Designing a minibinder against SigE

The target is the ECF RNA polymerase sigma factor SigE from Lacipirellulaceae.

Target sequence: MGTDNNEIGDAERRTRFVELLNESQSRLFGFLYAHVLNMADAEDLNQQVAMVLWTKFDQFEPGTDFGAWAMRVADFTIKNFLRGKRRSKVCFSDEVMQRIVDHHVTTPAEQVARRNVALRGCLQKIKPDDRSLLEKCYGTSASIKEIARGEGRSAGAVYTALNRIRRALLACIQRSTGAEATV

Starting binder sequence: MMELVLQIYFAAMEAFKEIIKTFKKAKRKLKKDKELSEEVIKKIKKLLKELKEVYKFLDDEFDKKFLK

Modelled complex:
Amino acid sequence: MGTDNNEIGDAERRTRFVELLNESQSRLFGFLYAHVLNMADAEDLNQQVAMVLWTKFDQFEPGTDFGAWAMRVADFTIKNFLRGKRRSKVCFSDEVMQRIVDHHVTTPAEQVARRNVALRGCLQKIKPDDRSLLEKCYGTSASIKEIARGEGRSAGAVYTALNRIRRALLACIQRSTGAEATV
Amino acid sequence: MMELVLQIYFAAMEAFKEIIKTFKKAKRKLKKDKELSEEVIKKIKKLLKELKEVYKFLDDEFDKKFLK
């Protein structure tokens, strides 16, 4: 029955890890995607990073920012990934990539959570038809071609609408969080 | 699932905005230093143009991955 006590402790540890990882997931994926600009590679990296984070979870200091720690681990994993892959379409200098890393590492978990809360609120403020289109396109397995046909519009018109909706959400999120964005 | 996908999108856009902001600041500092060559400033302007083009391209790449 030593396994029974270990099983309880392991289950609690797994639950805590999953909670912390879920809180950081969007921030982590965004960071990974920005490095590789390829979603398949970002998904591969995310899986590798999650495994490394679990392996190193005993080294994480409770009471500190898990998201910042996770981003530092992710930076190391990305550097190894880039050495193993020879198919980058966009190449940034190490200095630019380090600035991206520094930004994500220093962003507080509370700030990320505020953005995600703002997104939820902003989704309730956009037109119902626009929210429905987002749900169909991102929330189901239906193809854009199928969705466009069902709405009597071209696939290009759907892509244009999605772009407009995402820009409106960005502006709404920035107003709600007080962030200024000029590109 | 929709919310998670959008959270990923906005995290990526934020990262690129911060890169662009960093290079805009570097350009302003270089313009104030009259001892630096115009060639360095010209190269930073070219890099900023390329980064802004990649920023606009992110929408297409994101959609290719998450839309069928």

Every structure and every effect on binding described here is a computer prediction, not a measurement.

1. What happens when the binder changes L to I at position 51 and E to P at position 61? In its second helix, L51 rests on the target's F92 and E61 grazes the target's Y33. The variant ranks lower, so the starting sequence remains the working design. No reliable placement on the target emerges. Proline may disrupt the helix, though its effect cannot be separated from the isoleucine's.

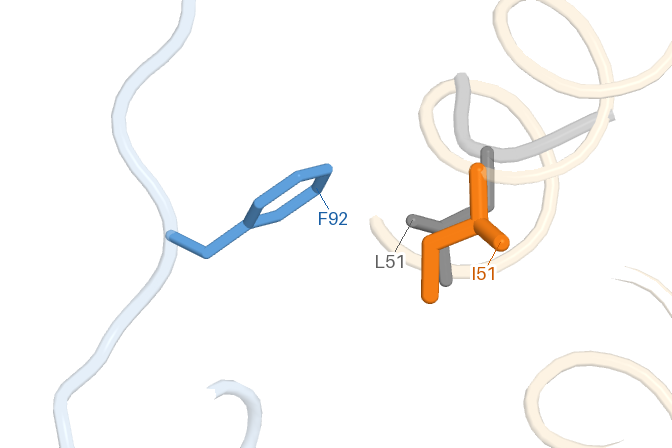
L to I at position 51, overlaid on the earlier pose, with the old side chain gray, the new one orange and the target's F92 blue. These views use one predicted model apiece and draw its polar contacts as dashes; some don't hold up in repeat predictions, and the text doesn't count them.

2. What does I to V at position 8 do? This first-helix isoleucine lies against the target's F29. The result is a large predicted gain, and the variant becomes the working design. Valine keeps that contact and adds the target's Y33 and M39, while binder Y9 gains a hydrogen bond to target R166. A slightly smaller nonpolar side chain probably lets the helix settle more snugly.

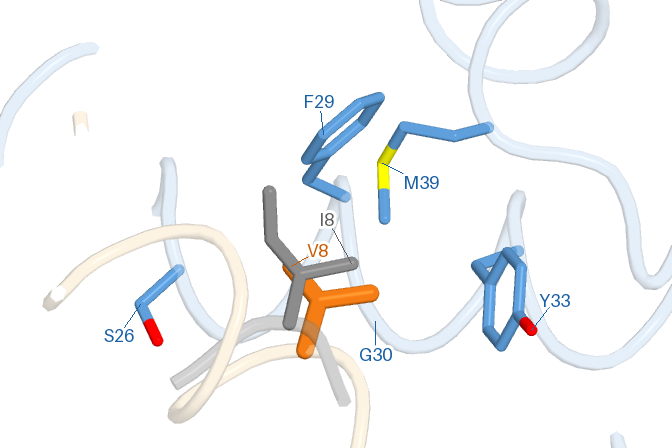
I to V at position 8, with target residues F29, Y33 and M39.

3. How about D to S at position 63? From the second helix, D63 forms a salt bridge with the target's R166, hydrogen-bonds to its Y138 and touches its Y159 and L162. The predicted effect is strongly negative, and aspartate stays. The variant's position on the target is uncertain, plausibly because short, neutral serine cannot replace the charge pairing.

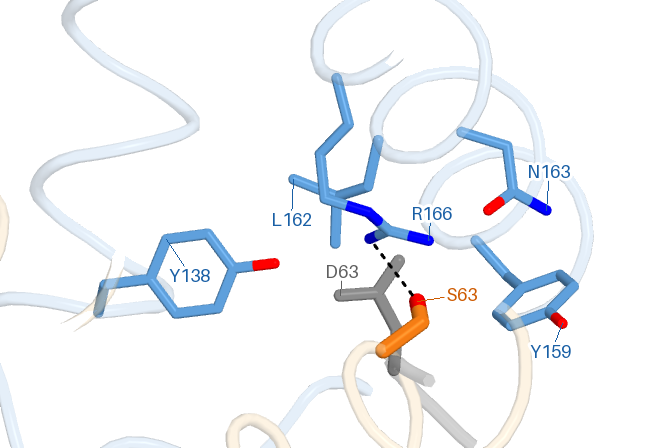
D to S at position 63, with target residues Y138, Y159, L162 and R166.

4. Where does Q to T at position 7 lead? Q7, in the first helix, hydrogen-bonds to the target's S26 and leans on its N116. This trial ranks lower and is set aside. Threonine still touches S26 but makes no hydrogen bond to it and misses N116, suggesting that glutamine's reach matters.

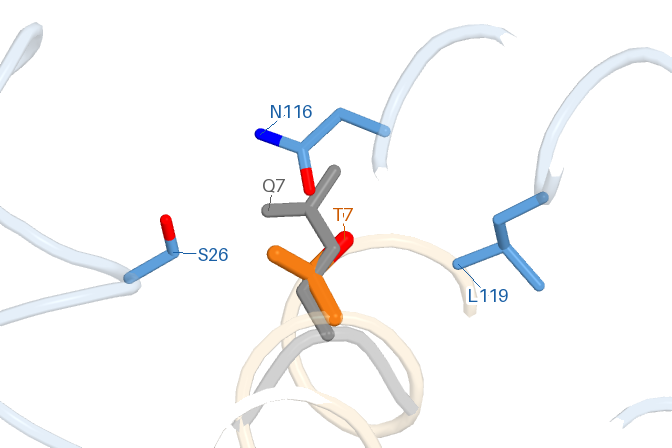
Q to T at position 7, with target residues S26, N116 and L119.

5. What follows from Y to D at position 9 together with E to T at position 14? On the first helix, Y9 lies against target R166 and hydrogen-bonds to it, while E14 hydrogen-bonds to target Q111 and pairs with target R115. A large predicted loss follows, and neither change is kept. The binder cannot be placed with confidence. The shorter replacements may fall short of these partners, but either could be responsible.

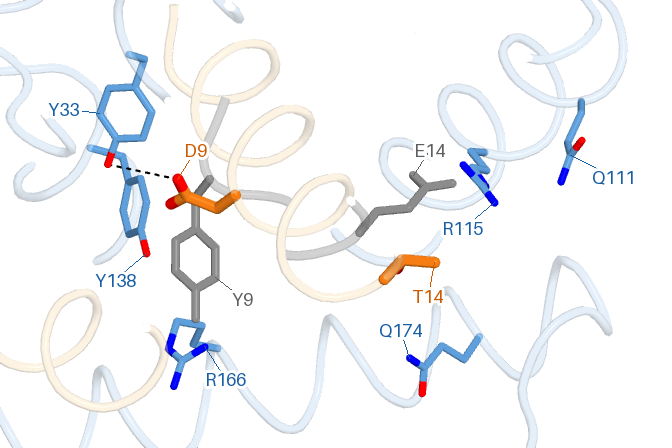
Y to D at position 9 and E to T at position 14, with target residues Q111, R115 and R166.

6. How does D to F at position 59 fare? This second-helix aspartate has a salt bridge to the target's R167 and backbone hydrogen bonds with its N163 and R166. The predicted effect is negative, so D59 remains. Phenylalanine finds no lasting partner, and binder V8 loses target Y33. An uncharged ring seems poorly suited to this polar, positive patch.

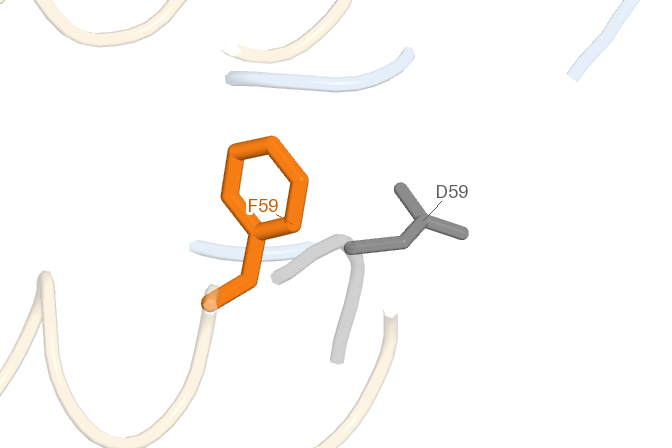
D to F at position 59, with the old binder overlaid on the new pose and no target residue near enough to draw.

7. What about F to Y at position 57 plus L to I at position 67? F57, in the second helix, has no regular target contact, while L67, in the closing loop, touches the target's Y138 and I144. The pair ranks higher and joins the working design. Y57 also stays clear of the target, and I67 touches only Y138. The contacts do not explain the gain, and neither change can be credited alone.

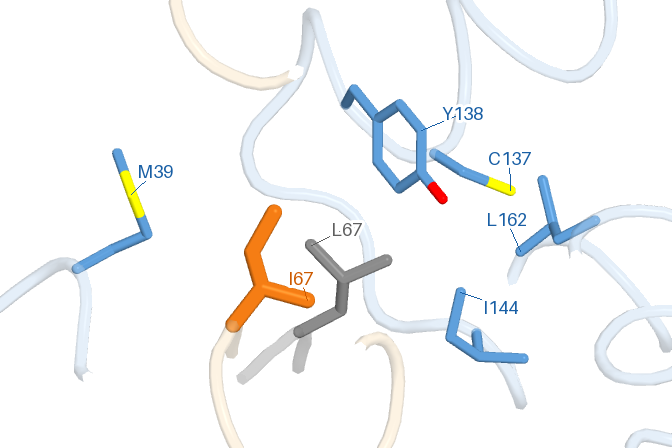
L to I at position 67, with target residues C137, Y138 and I144.

8. What comes of M to F at position 2 and F to M at position 16? In the first helix, M2 nestles among the target's L123, L134, E135 and Y138, and F16 meets its A34, F92 and I100. The variant ranks far lower and is dropped. F2 keeps the same neighbors, but M16 only brushes F92 and I100. Losing the ring at position 16 is a plausible cause, though the trial does not isolate it.

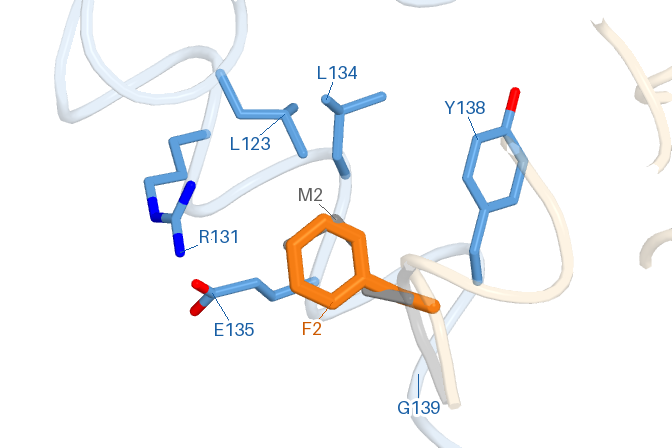
M to F at position 2, with target residues L123, L134, E135 and Y138.

9. What is the effect of F to N at position 10? This first-helix ring sits against the target's L119, R166, L169, L170 and I173. The predicted loss is large, and the change is discarded. Asparagine retains only L170 and I173. A small polar amide probably leaves this mostly hydrophobic surface poorly covered.

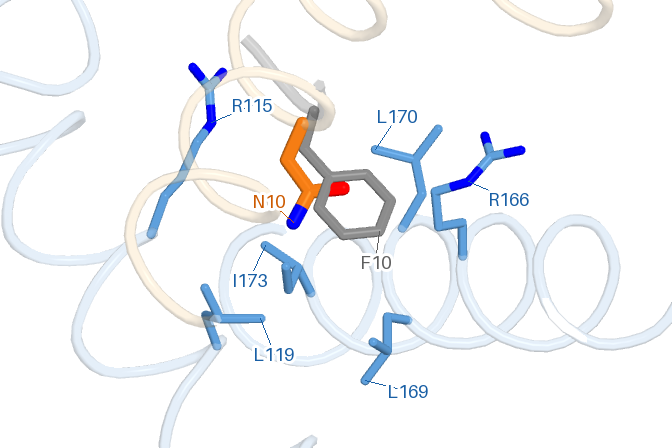
F to N at position 10, with target residues L119, L169, L170 and I173.

10. How do V to K at position 8 and K to E at position 64 play out? V8 now contacts the target's F29, G30, Y33 and M39, and K64, in the second helix, lies on its Y159. The predicted effect is strongly negative, leaving the working design as it is. E64 keeps Y159, but K8 loses G30 and Y33. A long, charged side chain may fit this nonpolar patch badly, although the charge reversal at position 64 could contribute.

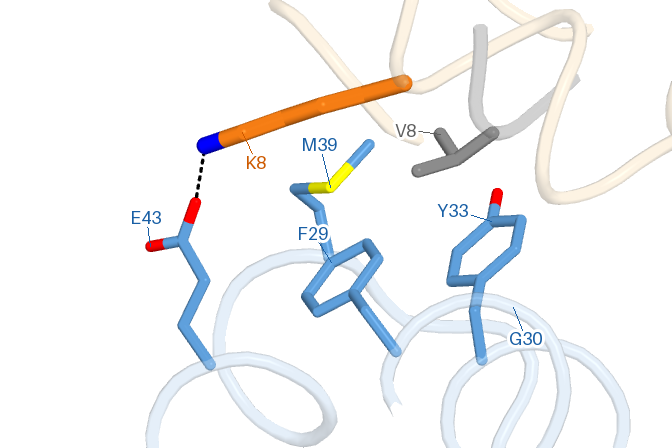
V to K at position 8, with target residues F29, G30, Y33 and M39.

11. What happens with A to L at position 15? The alanine sits in the first helix, against the target's H103. This variant ranks far lower, so alanine stays. No dependable arrangement of the complex is found, and one possible reason is that leucine is too bulky for the space.

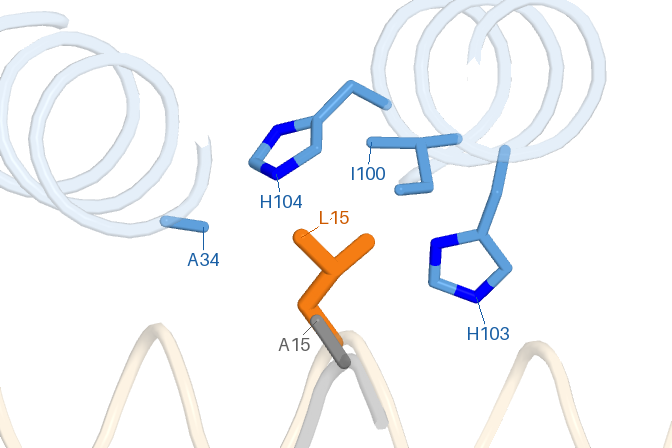
A to L at position 15, with target residues I100, H103 and H104.

12. Where do L to A at position 6 and F to L at position 66 take the design? L6, in the first helix, presses on the target's L119, L123 and Y138, while F66, in the second, skims its M39. They bring a large predicted loss and are not retained. How this variant sits on the target is unclear. Alanine may leave a hydrophobic gap, but the change at position 66 could matter too.

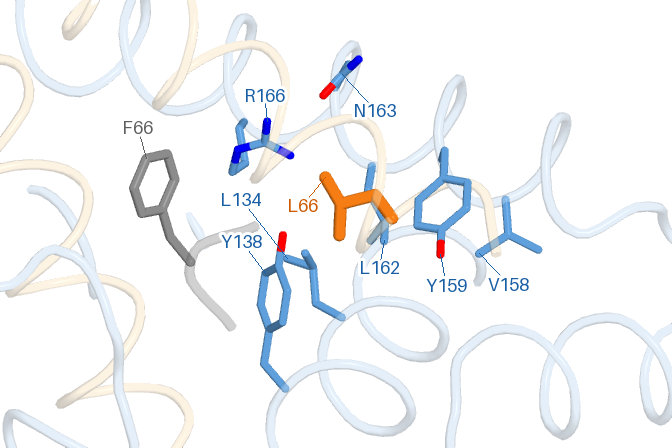
F to L at position 66, overlaid on the earlier pose, with target residues Y138, Y159 and L162.

13. What about V to E at position 8? Valine's target neighbors are still F29, G30, Y33 and M39. The trial ranks far lower, and valine is kept. Glutamate touches only the target's S26 and F29, and binder L4 and A12 lose their contacts with target F29 and Y33. Alongside the isoleucine and lysine variants, this suggests a site suited to a compact, nonpolar side chain.

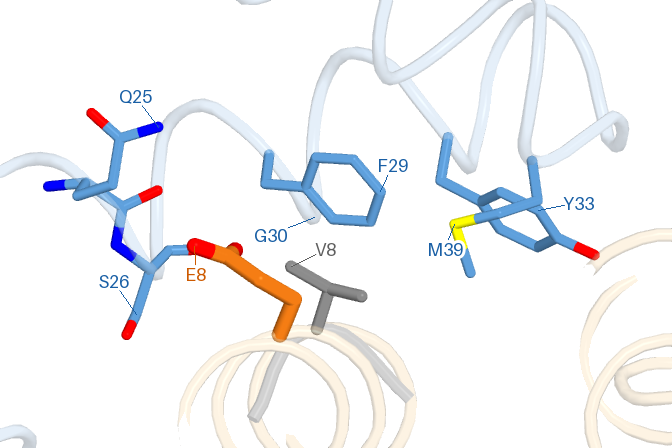
V to E at position 8, with target residues S26, F29, Y33 and M39.

14. How does the design respond to E to Q at position 50? This second-helix glutamate hydrogen-bonds to the backbone of the target's S93. The predicted effect is strongly negative, so E50 stays. Glutamine holds no consistent contact, and binder Y9 loses its hydrogen bond to target R166. A charged carboxylate may be the better partner for the backbone, though that hardly explains the size of the loss.

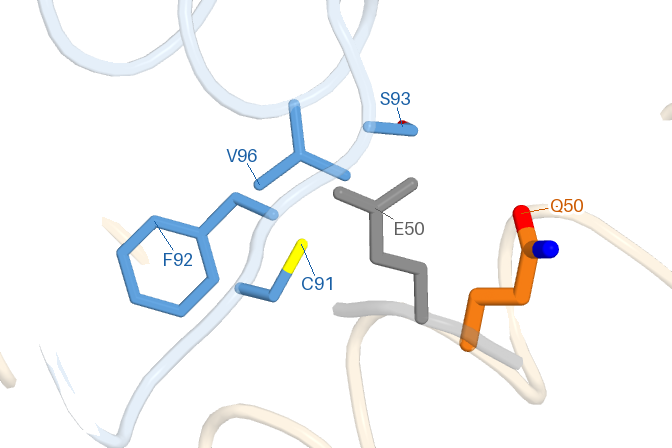
E to Q at position 50, with target residues F92, S93 and V96.

15. What results from E to R at position 3 with I to L at position 67? E3, in the first helix, forms a salt bridge with the target's R120 and touches its L123, while I67 rests on its Y138. The outcome is a large predicted loss, and both changes are dropped. R3 puts a positive charge beside R120, and binder L6 loses its packing, even as L67 spreads over more of the target. Charge repulsion is a likely contributor, but the return to leucine may share the cost.

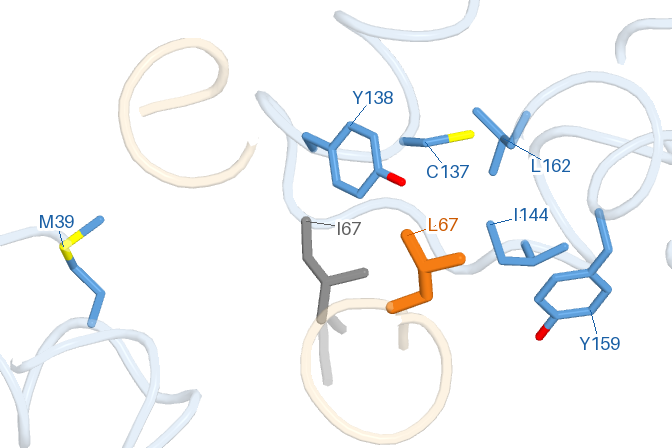
I to L at position 67, with target residues C137, Y138, I144, Y159 and L162.

16. What do F to Y at position 10 and K to Q at position 65 bring? F10 covers the target's L119, R166, L169, L170 and I173, while K65, in the second helix, has no stable target partner. The pair ranks higher and enters the working design. Y10 preserves the hydrophobic packing and hydrogen-bonds to the backbone of R166. Q65 meets target N38, though binder I67 loses target Y138. Either new interaction could account for the gain.

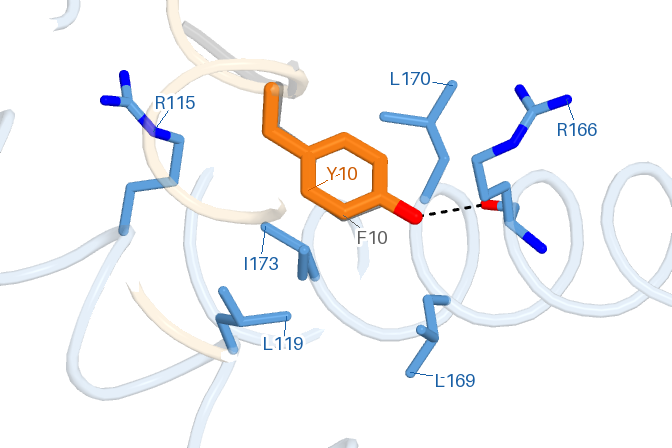
F to Y at position 10, with target residues L119, R166, L169, L170 and I173.

The best design overall ranks far higher than the start, and its interface is predicted with confidence. It carries I to V at position 8, F to Y at positions 10 and 57, K to Q at position 65, and L to I at position 67.

Final binder sequence: MMELVLQVYYAAMEAFKEIIKTFKKAKRKLKKDKELSEEVIKKIKKLLKELKEVYKYLDDEFDKQFIK

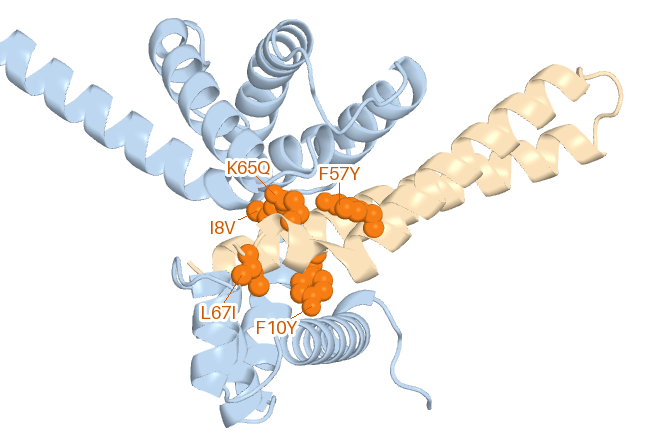
The final complex, with the target pale blue, the binder pale orange and side chains that differ from the start as orange spheres.

The predictions favor a first helix with carefully sized side chains: compact valine at position 8 against the target's F29, Y33 and M39, an aromatic ring at position 10 against its L119, L169, L170 and I173, and small alanine at position 15 beside its H103. Binder L6 and F16 also appear to carry the hydrophobic interface, although that evidence comes from paired changes.

Around this core, the predictions favor acidic binder residues: D63 and D59 for the target's R166 and R167, and E50 for its S93 backbone. Glutamine at position 7 suits target S26. Less certainly, binder E3, Y9 and E14 are favored as partners for the target's R120, R166 and R115, respectively. The modelled results argue against charge at position 8, a small polar residue at position 10, bulk at position 15 and removal of the acids at positions 50, 59 and 63. Proline within the second helix and positive charge beside target R120 are probably best avoided too.